Engineer: The target is an acyl-CoA dehydrogenase/oxidase C-terminal domain-containing protein from Actinomycetota.

Target sequence: MLPADAVVGQIDQGWRQLMAGLNMERLILASLMLGTAQRAFDDVVDYVKNRRQFRRPIGSFQVIRHRLADLATEIECARLLVYDTAAQVDRSPDTMLPRESSMAKLKATETARRVTLDAMQMMGGYGYATEFDMERLVRSSVVSTVYGGTSEIQREIIAKTYGLSDQLR

Starting minibinder: DFFDDFDFDFDGTFAGLVADLYDFFQELLRALSDDDDDEELLRESLAFIRRKVQKYLENNARRSSQ

Predicted complex (target, then binder):
Amino acid sequence: MLPADAVVGQIDQGWRQLMAGLNMERLILASLMLGTAQRAFDDVVDYVKNRRQFRRPIGSFQVIRHRLADLATEIECARLLVYDTAAQVDRSPDTMLPRESSMAKLKATETARRVTLDAMQMMGGYGYATEFDMERLVRSSVVSTVYGGTSEIQREIIAKTYGLSDQLR
Amino acid sequence: DFFDDFDFDFDGTFAGLVADLYDFFQELLRALSDDDDDEELLRESLAFIRRKVQKYLENNARRSSQ
Repeated sequence: MLPADAVVGQIDQGWRQLMAGLNMERLILASLMLGTAQRAFDDVVDYVKNRRQFRRPIGSFQVIRHRLADLATEIECARLLVYDTAAQVDRSPDTMLPRESSMAKLKATETARRVTLDAMQMMGGYGYATEFDMERLVRSSVVSTVYGGTSEIQREIIAKTYGLSDQLR
Repeated sequence: DFFDDFDFDFDGTFAGLVADLYDFFQELLRALSDDDDDEELLRESLAFIRRKVQKYLENNARRSSQ
């Protein structure tokens, strides 16, 4: 049996082998991270509707429902970028779309990270988060370890499409 | 079988593949646990995704070459 860290390492290696040479890797990764974000959001919404403090559901507190509204908005922004870029691929299959795919991947990855961390915080810290698999979504989100250093790579790709790089003089 | 419920019936479009992967990963994350018994499910899930991505790429290559 492999420990959880070793399983994550195997998935990262398998993902790199699978995606080697793929033109659309960023959008595929983005769709997986969007799923992670949506799952975490759905779970925390269910949690705050049923978890009570001060004789009422914690979702009735303004700070909680406003944070969830912000997260829902971030997910929708990521979803629109991902699906709009996928539609552009379908209209022009031979087009590379480096700016659009990197923007979609960057937004989906950072949204998933924000949603999972905020959801875990709302679930009353780490002891209560394990009851709703949120800690598992954070820890076993193999896709997030694949994305660990790639947000900076996405920013470099986007910048290059605007003519910004180390070679700019 | 967990994978038999995921018939990627996308219409050959990349948007369809994206939507199917989004749905699949949500259910995979629900099925995973934090113990060692799930390492095979995760490994097989990557192989499953690989097969569906390869099928899309093969279809797209045929269209591009025709």

Analyst: Every structure and binding outcome here is computed rather than measured.

Engineer: The first mutant combines F25L and S33A. The binder's F25 rests on target L32, while S33 grazes target R136. What happens?

Analyst: It is expected to be a weaker binder, so the starting design stays the parent. No reliable pose emerges, leaving the cause unclear.

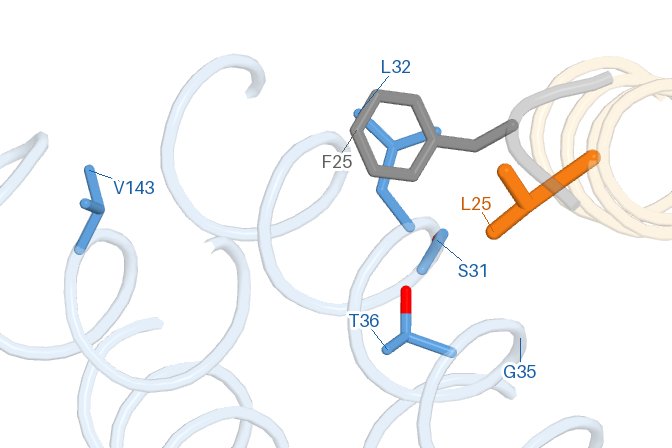
F25L near target L32, G35 and T36, with the old side chain gray, the new one orange and target residues blue. The close-ups each come from a single predicted structure, whose polar contacts are dashed; a bond that most other predictions lack is treated as absent in the text.

Engineer: What about D36K, at a loop residue that just brushes target M1?

Analyst: Predicted binding is about the same, and the parent stays. K36 finds no lasting partner, which suggests its charge matters little.

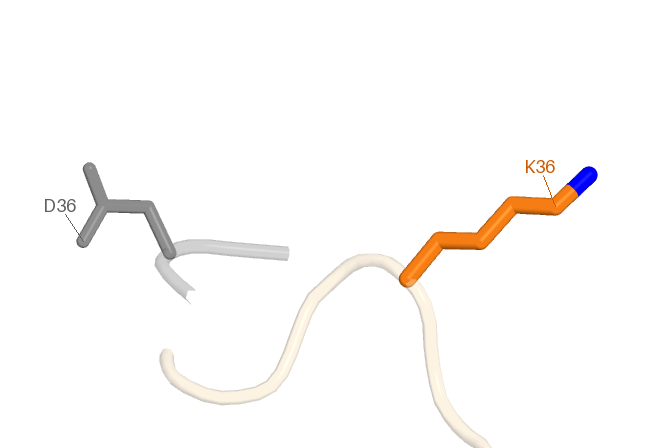
D36K, with the old binder overlaid on the new pose and no target residue close enough to draw.

Engineer: And D35A next door? That aspartate has no regular contact with the target.

Analyst: It is predicted to improve binding and joins the parent. A35 makes no steady contact either, though binder V18 gains packing against target A86. The effect may be indirect, as the contacts don't settle it.

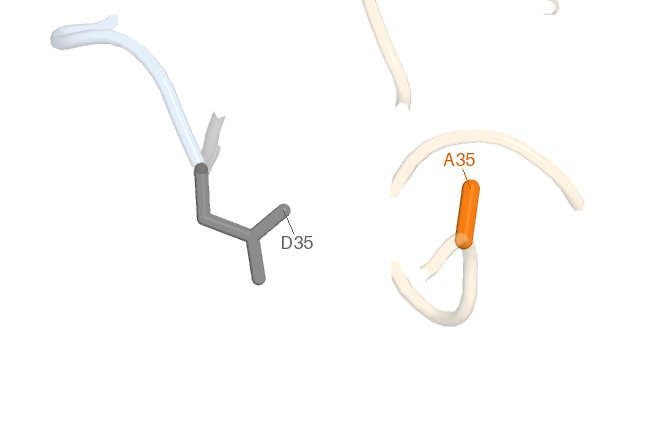
D35A, with the old binder overlaid on the new pose and no target residue within drawing range.

Engineer: Take L32F with I49W. Binder L32 leans on target R136, and I49 skims target L18.

Analyst: Little change in binding is expected, and neither is kept. The pose shifts, with F32 forming a backbone hydrogen bond to target R136 and W49 reaching target I28. Binder Q26 and L29 lose some packing, perhaps cancelling the gains.

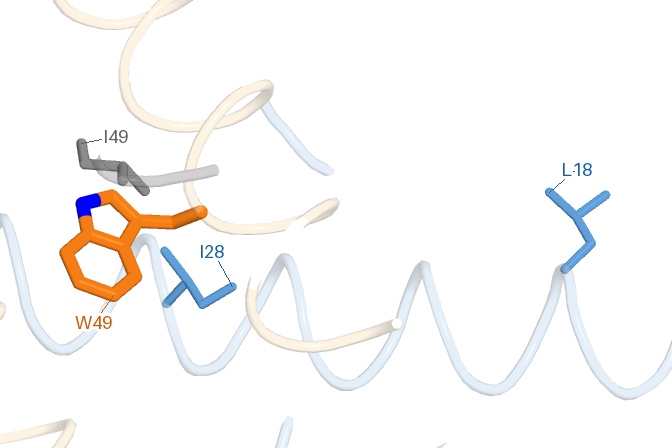
I49W beside target L18 and I28.

Engineer: How about L29N, L32I, E39D and V53M? In order, the old residues touch target T36 and L137, R136, Q10 faintly, and L22 and I28.

Analyst: The set is expected to hurt and is dropped. N29 hydrogen-bonds to target T36 and R136, I32 keeps its partner, D39 loses contact, and M53 meets target L18 and I28. Burying a polar amide may cost more than its bonds repay, but no substitution is isolated.

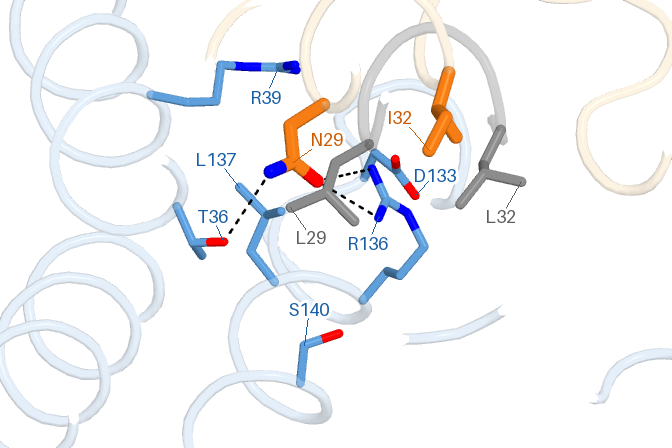
L29N and L32I among target T36, R39, R136 and L137.

Engineer: Consider V18L and Y56M. Binder V18 sits against target S31, Y83 and A86, and Y56 against target M24.

Analyst: The pair is predicted to weaken binding, so the parent stands. The pose is uncertain. Leucine may crowd a snug site, or the tyrosine ring may be missed.

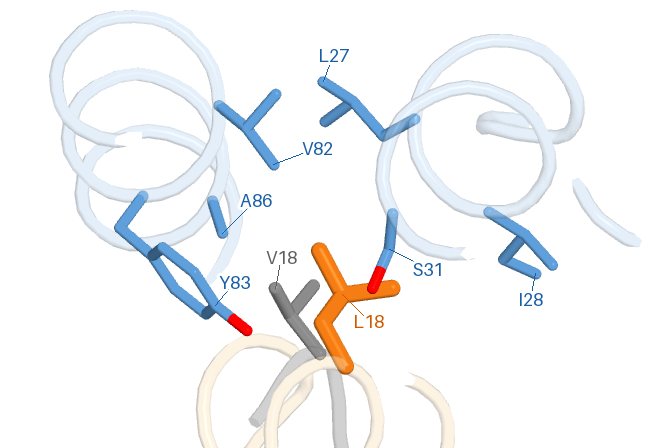
V18L near target S31, Y83 and A86.

Engineer: Now A15G, L21E, I49V and Y56W. Binder A15 touches target A86 and hydrogen-bonds to D90 through the backbone. Binder L21 covers target I28 and L32, while I49 and Y56 sit as before.

Analyst: This mutant is expected to be a much weaker binder and is discarded. It has no dependable pose. A charge against hydrophobic side chains is a plausible cause, though glycine could also loosen the first helix.

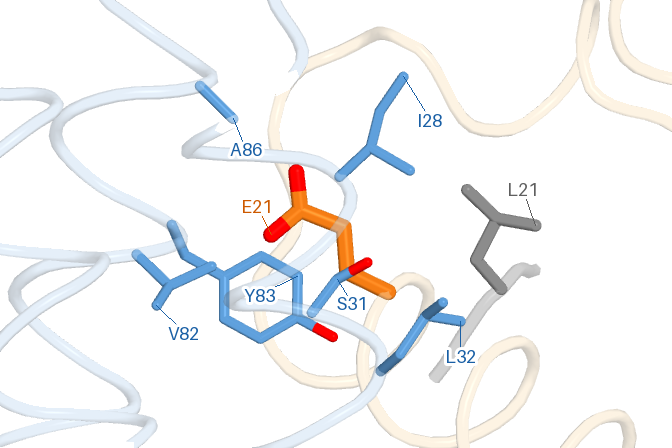
L21E overlaid on the earlier pose, near target I28, S31 and L32.

Engineer: Suppose L21E comes with A15Q, Q26F and R30E. Binder Q26 lies on target G35 and Q38, and R30 presses against the like-charged target R39.

Analyst: They are predicted to impair binding severely, and none is retained. Again the placement is unreliable. The recurring L21E fits the buried-charge explanation without proving it.

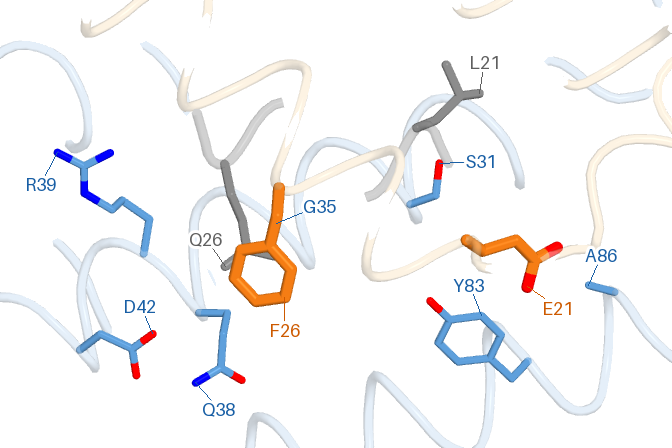
L21E and Q26F overlaid on the earlier pose, near target S31, G35, Q38 and R39.

Engineer: What of L21V with Y56G, at the residues covering target I28, L32 and M24?

Analyst: Weaker binding is predicted, leaving the parent unchanged. The binder shifts, V21 touches target S31 and L32 but misses I28, and G56 has no steady partner. Lost hydrophobic coverage is the likely cost.

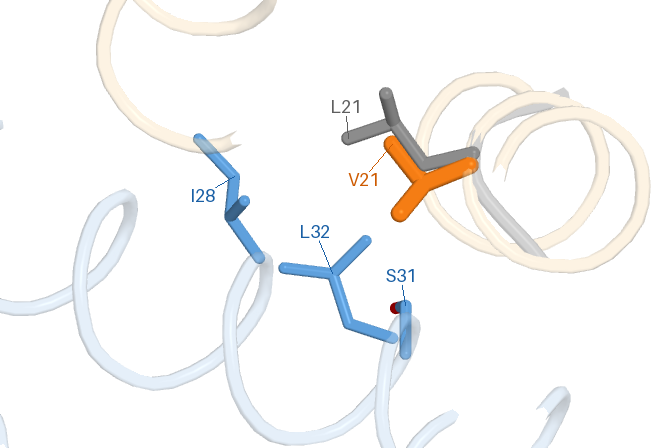
L21V beside target I28, S31 and L32.

Engineer: Next come R30E and D38V. Binder R30 neighbors target R39, and D38 forms a salt bridge with target R136.

Analyst: Together they are expected to hurt badly and are left behind. No trustworthy pose appears. Removing a repulsion looks attractive, yet both mutants carrying R30E fare poorly. The lost bridge could contribute too, so the cause remains open.

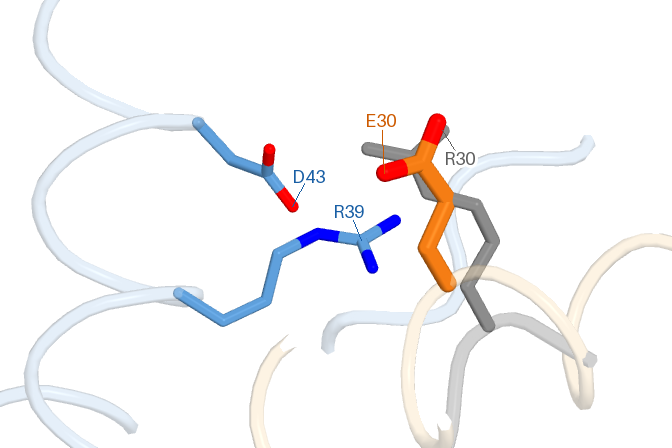
R30E near target R39 and D43.

Engineer: And F14L with S33H? Binder F14 spans target M24, L27, I28, A86 and V89, with a backbone hydrogen bond to D90. Binder S33 only grazes target D133 and R136.

Analyst: This pair is predicted to strengthen binding and enters the parent. L14 keeps target A86, V89 and the D90 bond. H33 nestles against target E131 and D133, hydrogen-bonding to the E131 backbone, and binder Y22 gains a hydrogen bond to target Q38. Easier seating or the added polar contacts could be responsible.

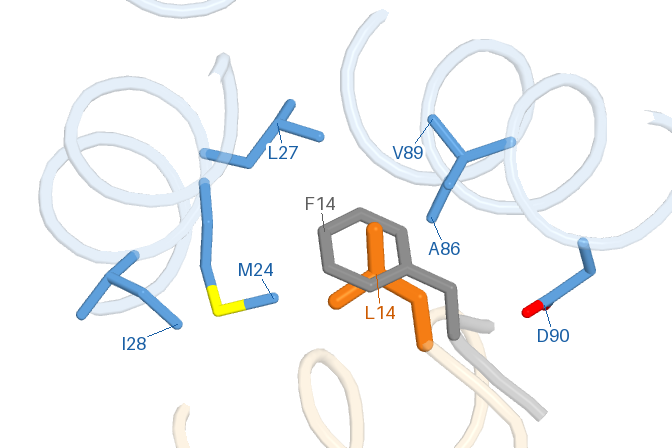
F14L among target M24, A86, V89 and D90.

Engineer: What about L17M, V18Y, H33M and R51K? Binder L17 brushes target I28, V18 meets target S31 and Y83, H33 holds target E131, and R51 has no regular partner.

Analyst: A far weaker binder is expected, so the parent remains. The pose is unresolved. Both enlargements of V18 accompany losses, suggesting limited room, and methionine also lacks histidine's polar ring.

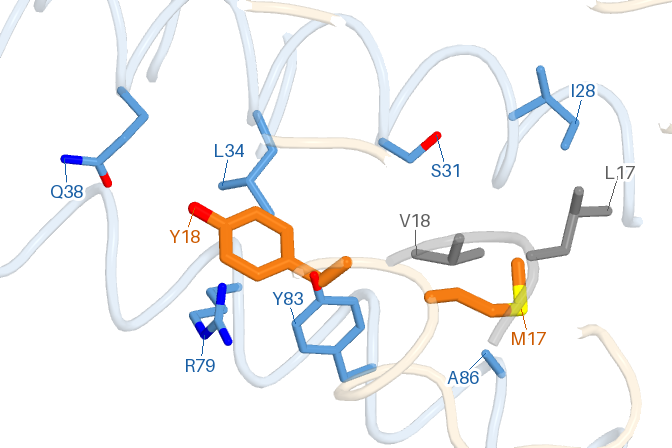
V18Y and L17M overlaid on the earlier pose, near target I28, S31 and Y83.

Engineer: Take T13S, F25L, L32F and L57I. In order, the old residues contact target D90, L32 and M33, R136, and M24.

Analyst: These are predicted to weaken binding sharply and are set aside. S13 hardly reaches target D90, L25 keeps only target L32, F32 moves to target V7, and I57 to target L18 and L22. Binder H33 loses its hydrogen bond. Several contacts may be loosening at once.

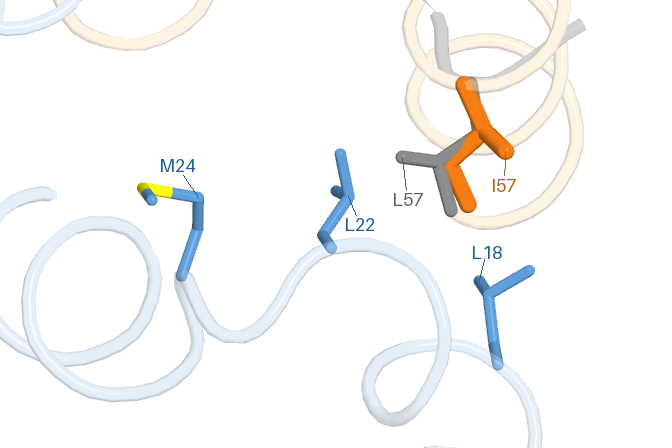
L57I near target L18, L22 and M24.

Engineer: How do L14F and L17F fare? Binder L14 rests on target A86 and V89, and L17 skims target I28.

Analyst: They are expected to hurt greatly, and the parent keeps both leucines. F14 reaches target M24 and L27 again, but F17 has no stable contact, and binder V18, L32 and H33 all lose interactions. The two rings may disturb how the helix sits.

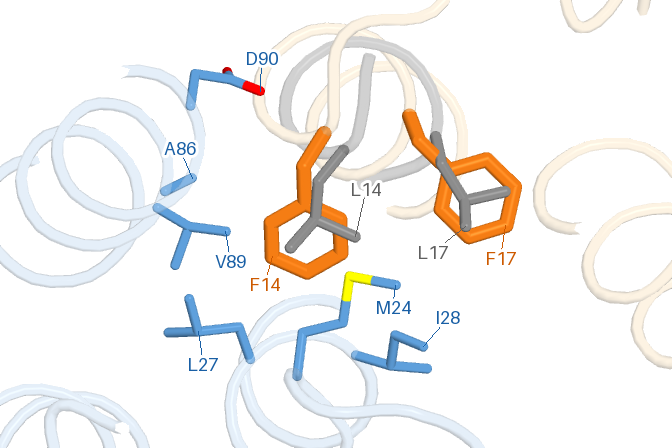
L14F and L17F near target M24, L27, I28 and A86.

Engineer: And Q26D alone, where the glutamine lies along target G35 and Q38?

Analyst: It is predicted to impair binding, so glutamine stays. The shorter aspartate loses that packing and sits near target D42, where like charges probably repel.

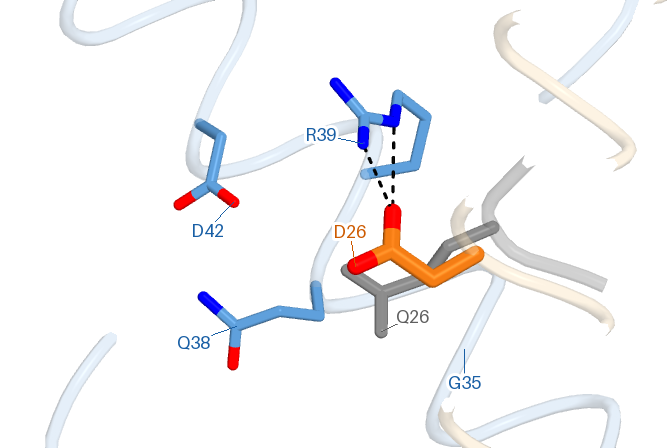
Q26D near target G35, Q38 and D42.

Engineer: Consider F25A, L29A, D38P and R50E. Binder F25 touches target L32 and M33, L29 touches target T36 and L137, and D38 bridges to target R136. Binder R50 has no steady partner.

Analyst: This mutant is expected to be a stronger binder and becomes the parent. The pose shifts, placing A25 on target L32 and G35, A29 on target T36 and R39, and E50 on target W15. P38 has no lasting contact, so the salt bridge goes, as does binder H33's hydrogen bond. The alanines may let the helix settle closer, but credit belongs to the set.

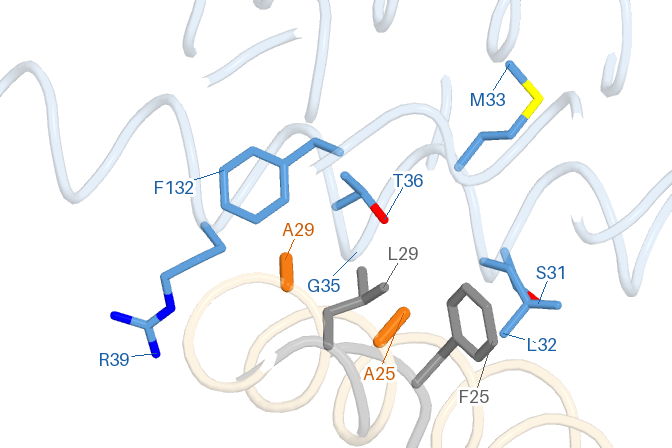
L29A and F25A facing target L32, G35, T36 and R39.

Engineer: Which design is best overall?

Analyst: That one, carrying F14L, F25A, L29A, S33H, D35A, D38P and R50E. It is expected to be a much stronger binder than the start, with a confidently modelled interface.

Its sequence: DFFDDFDFDFDGTLAGLVADLYDFAQELARALHDADDPEELLRESLAFIERKVQKYLENNARRSSQ

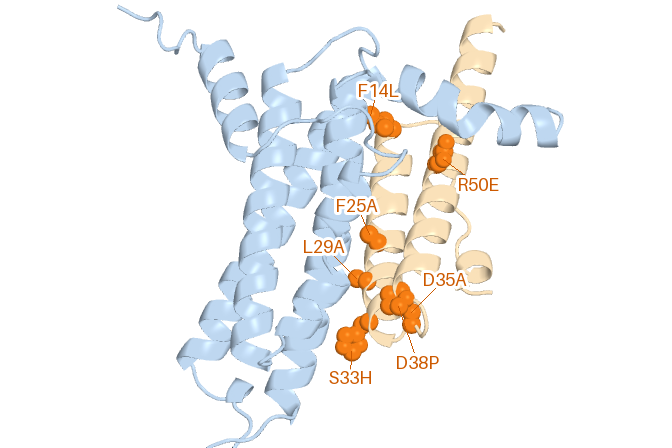
The final complex, with the target pale blue, the binder pale orange and side chains changed from the start as orange spheres.

Engineer: What does this target want from a binder?

Analyst: The predictions favor a first helix with moderately sized hydrophobic side chains: L14 on target M24, A86 and V89, a compact V18 on target L27 and V82, and L21 on target I28 and L32. Backbone hydrogen bonds from binder positions 14 and 15 hold target D90. Binder Y22 and Q26 meet target Q38, and binder E27 pairs with target R39. Alanines at 25 and 29 suit the target's G35 and T36 surface, at least with their accompanying substitutions. On the second helix, binder I49, V53, Y56 and L57 extend the hydrophobic cover over target L18, M24, I28 and L32.

The clearest thing to avoid is aspartate at 26, near target D42. Combined substitutions also argue, less firmly, against bulk at 18, paired aromatic rings at 14 and 17, glutamate at 21 or 30, and shrinking 21 and 56 together.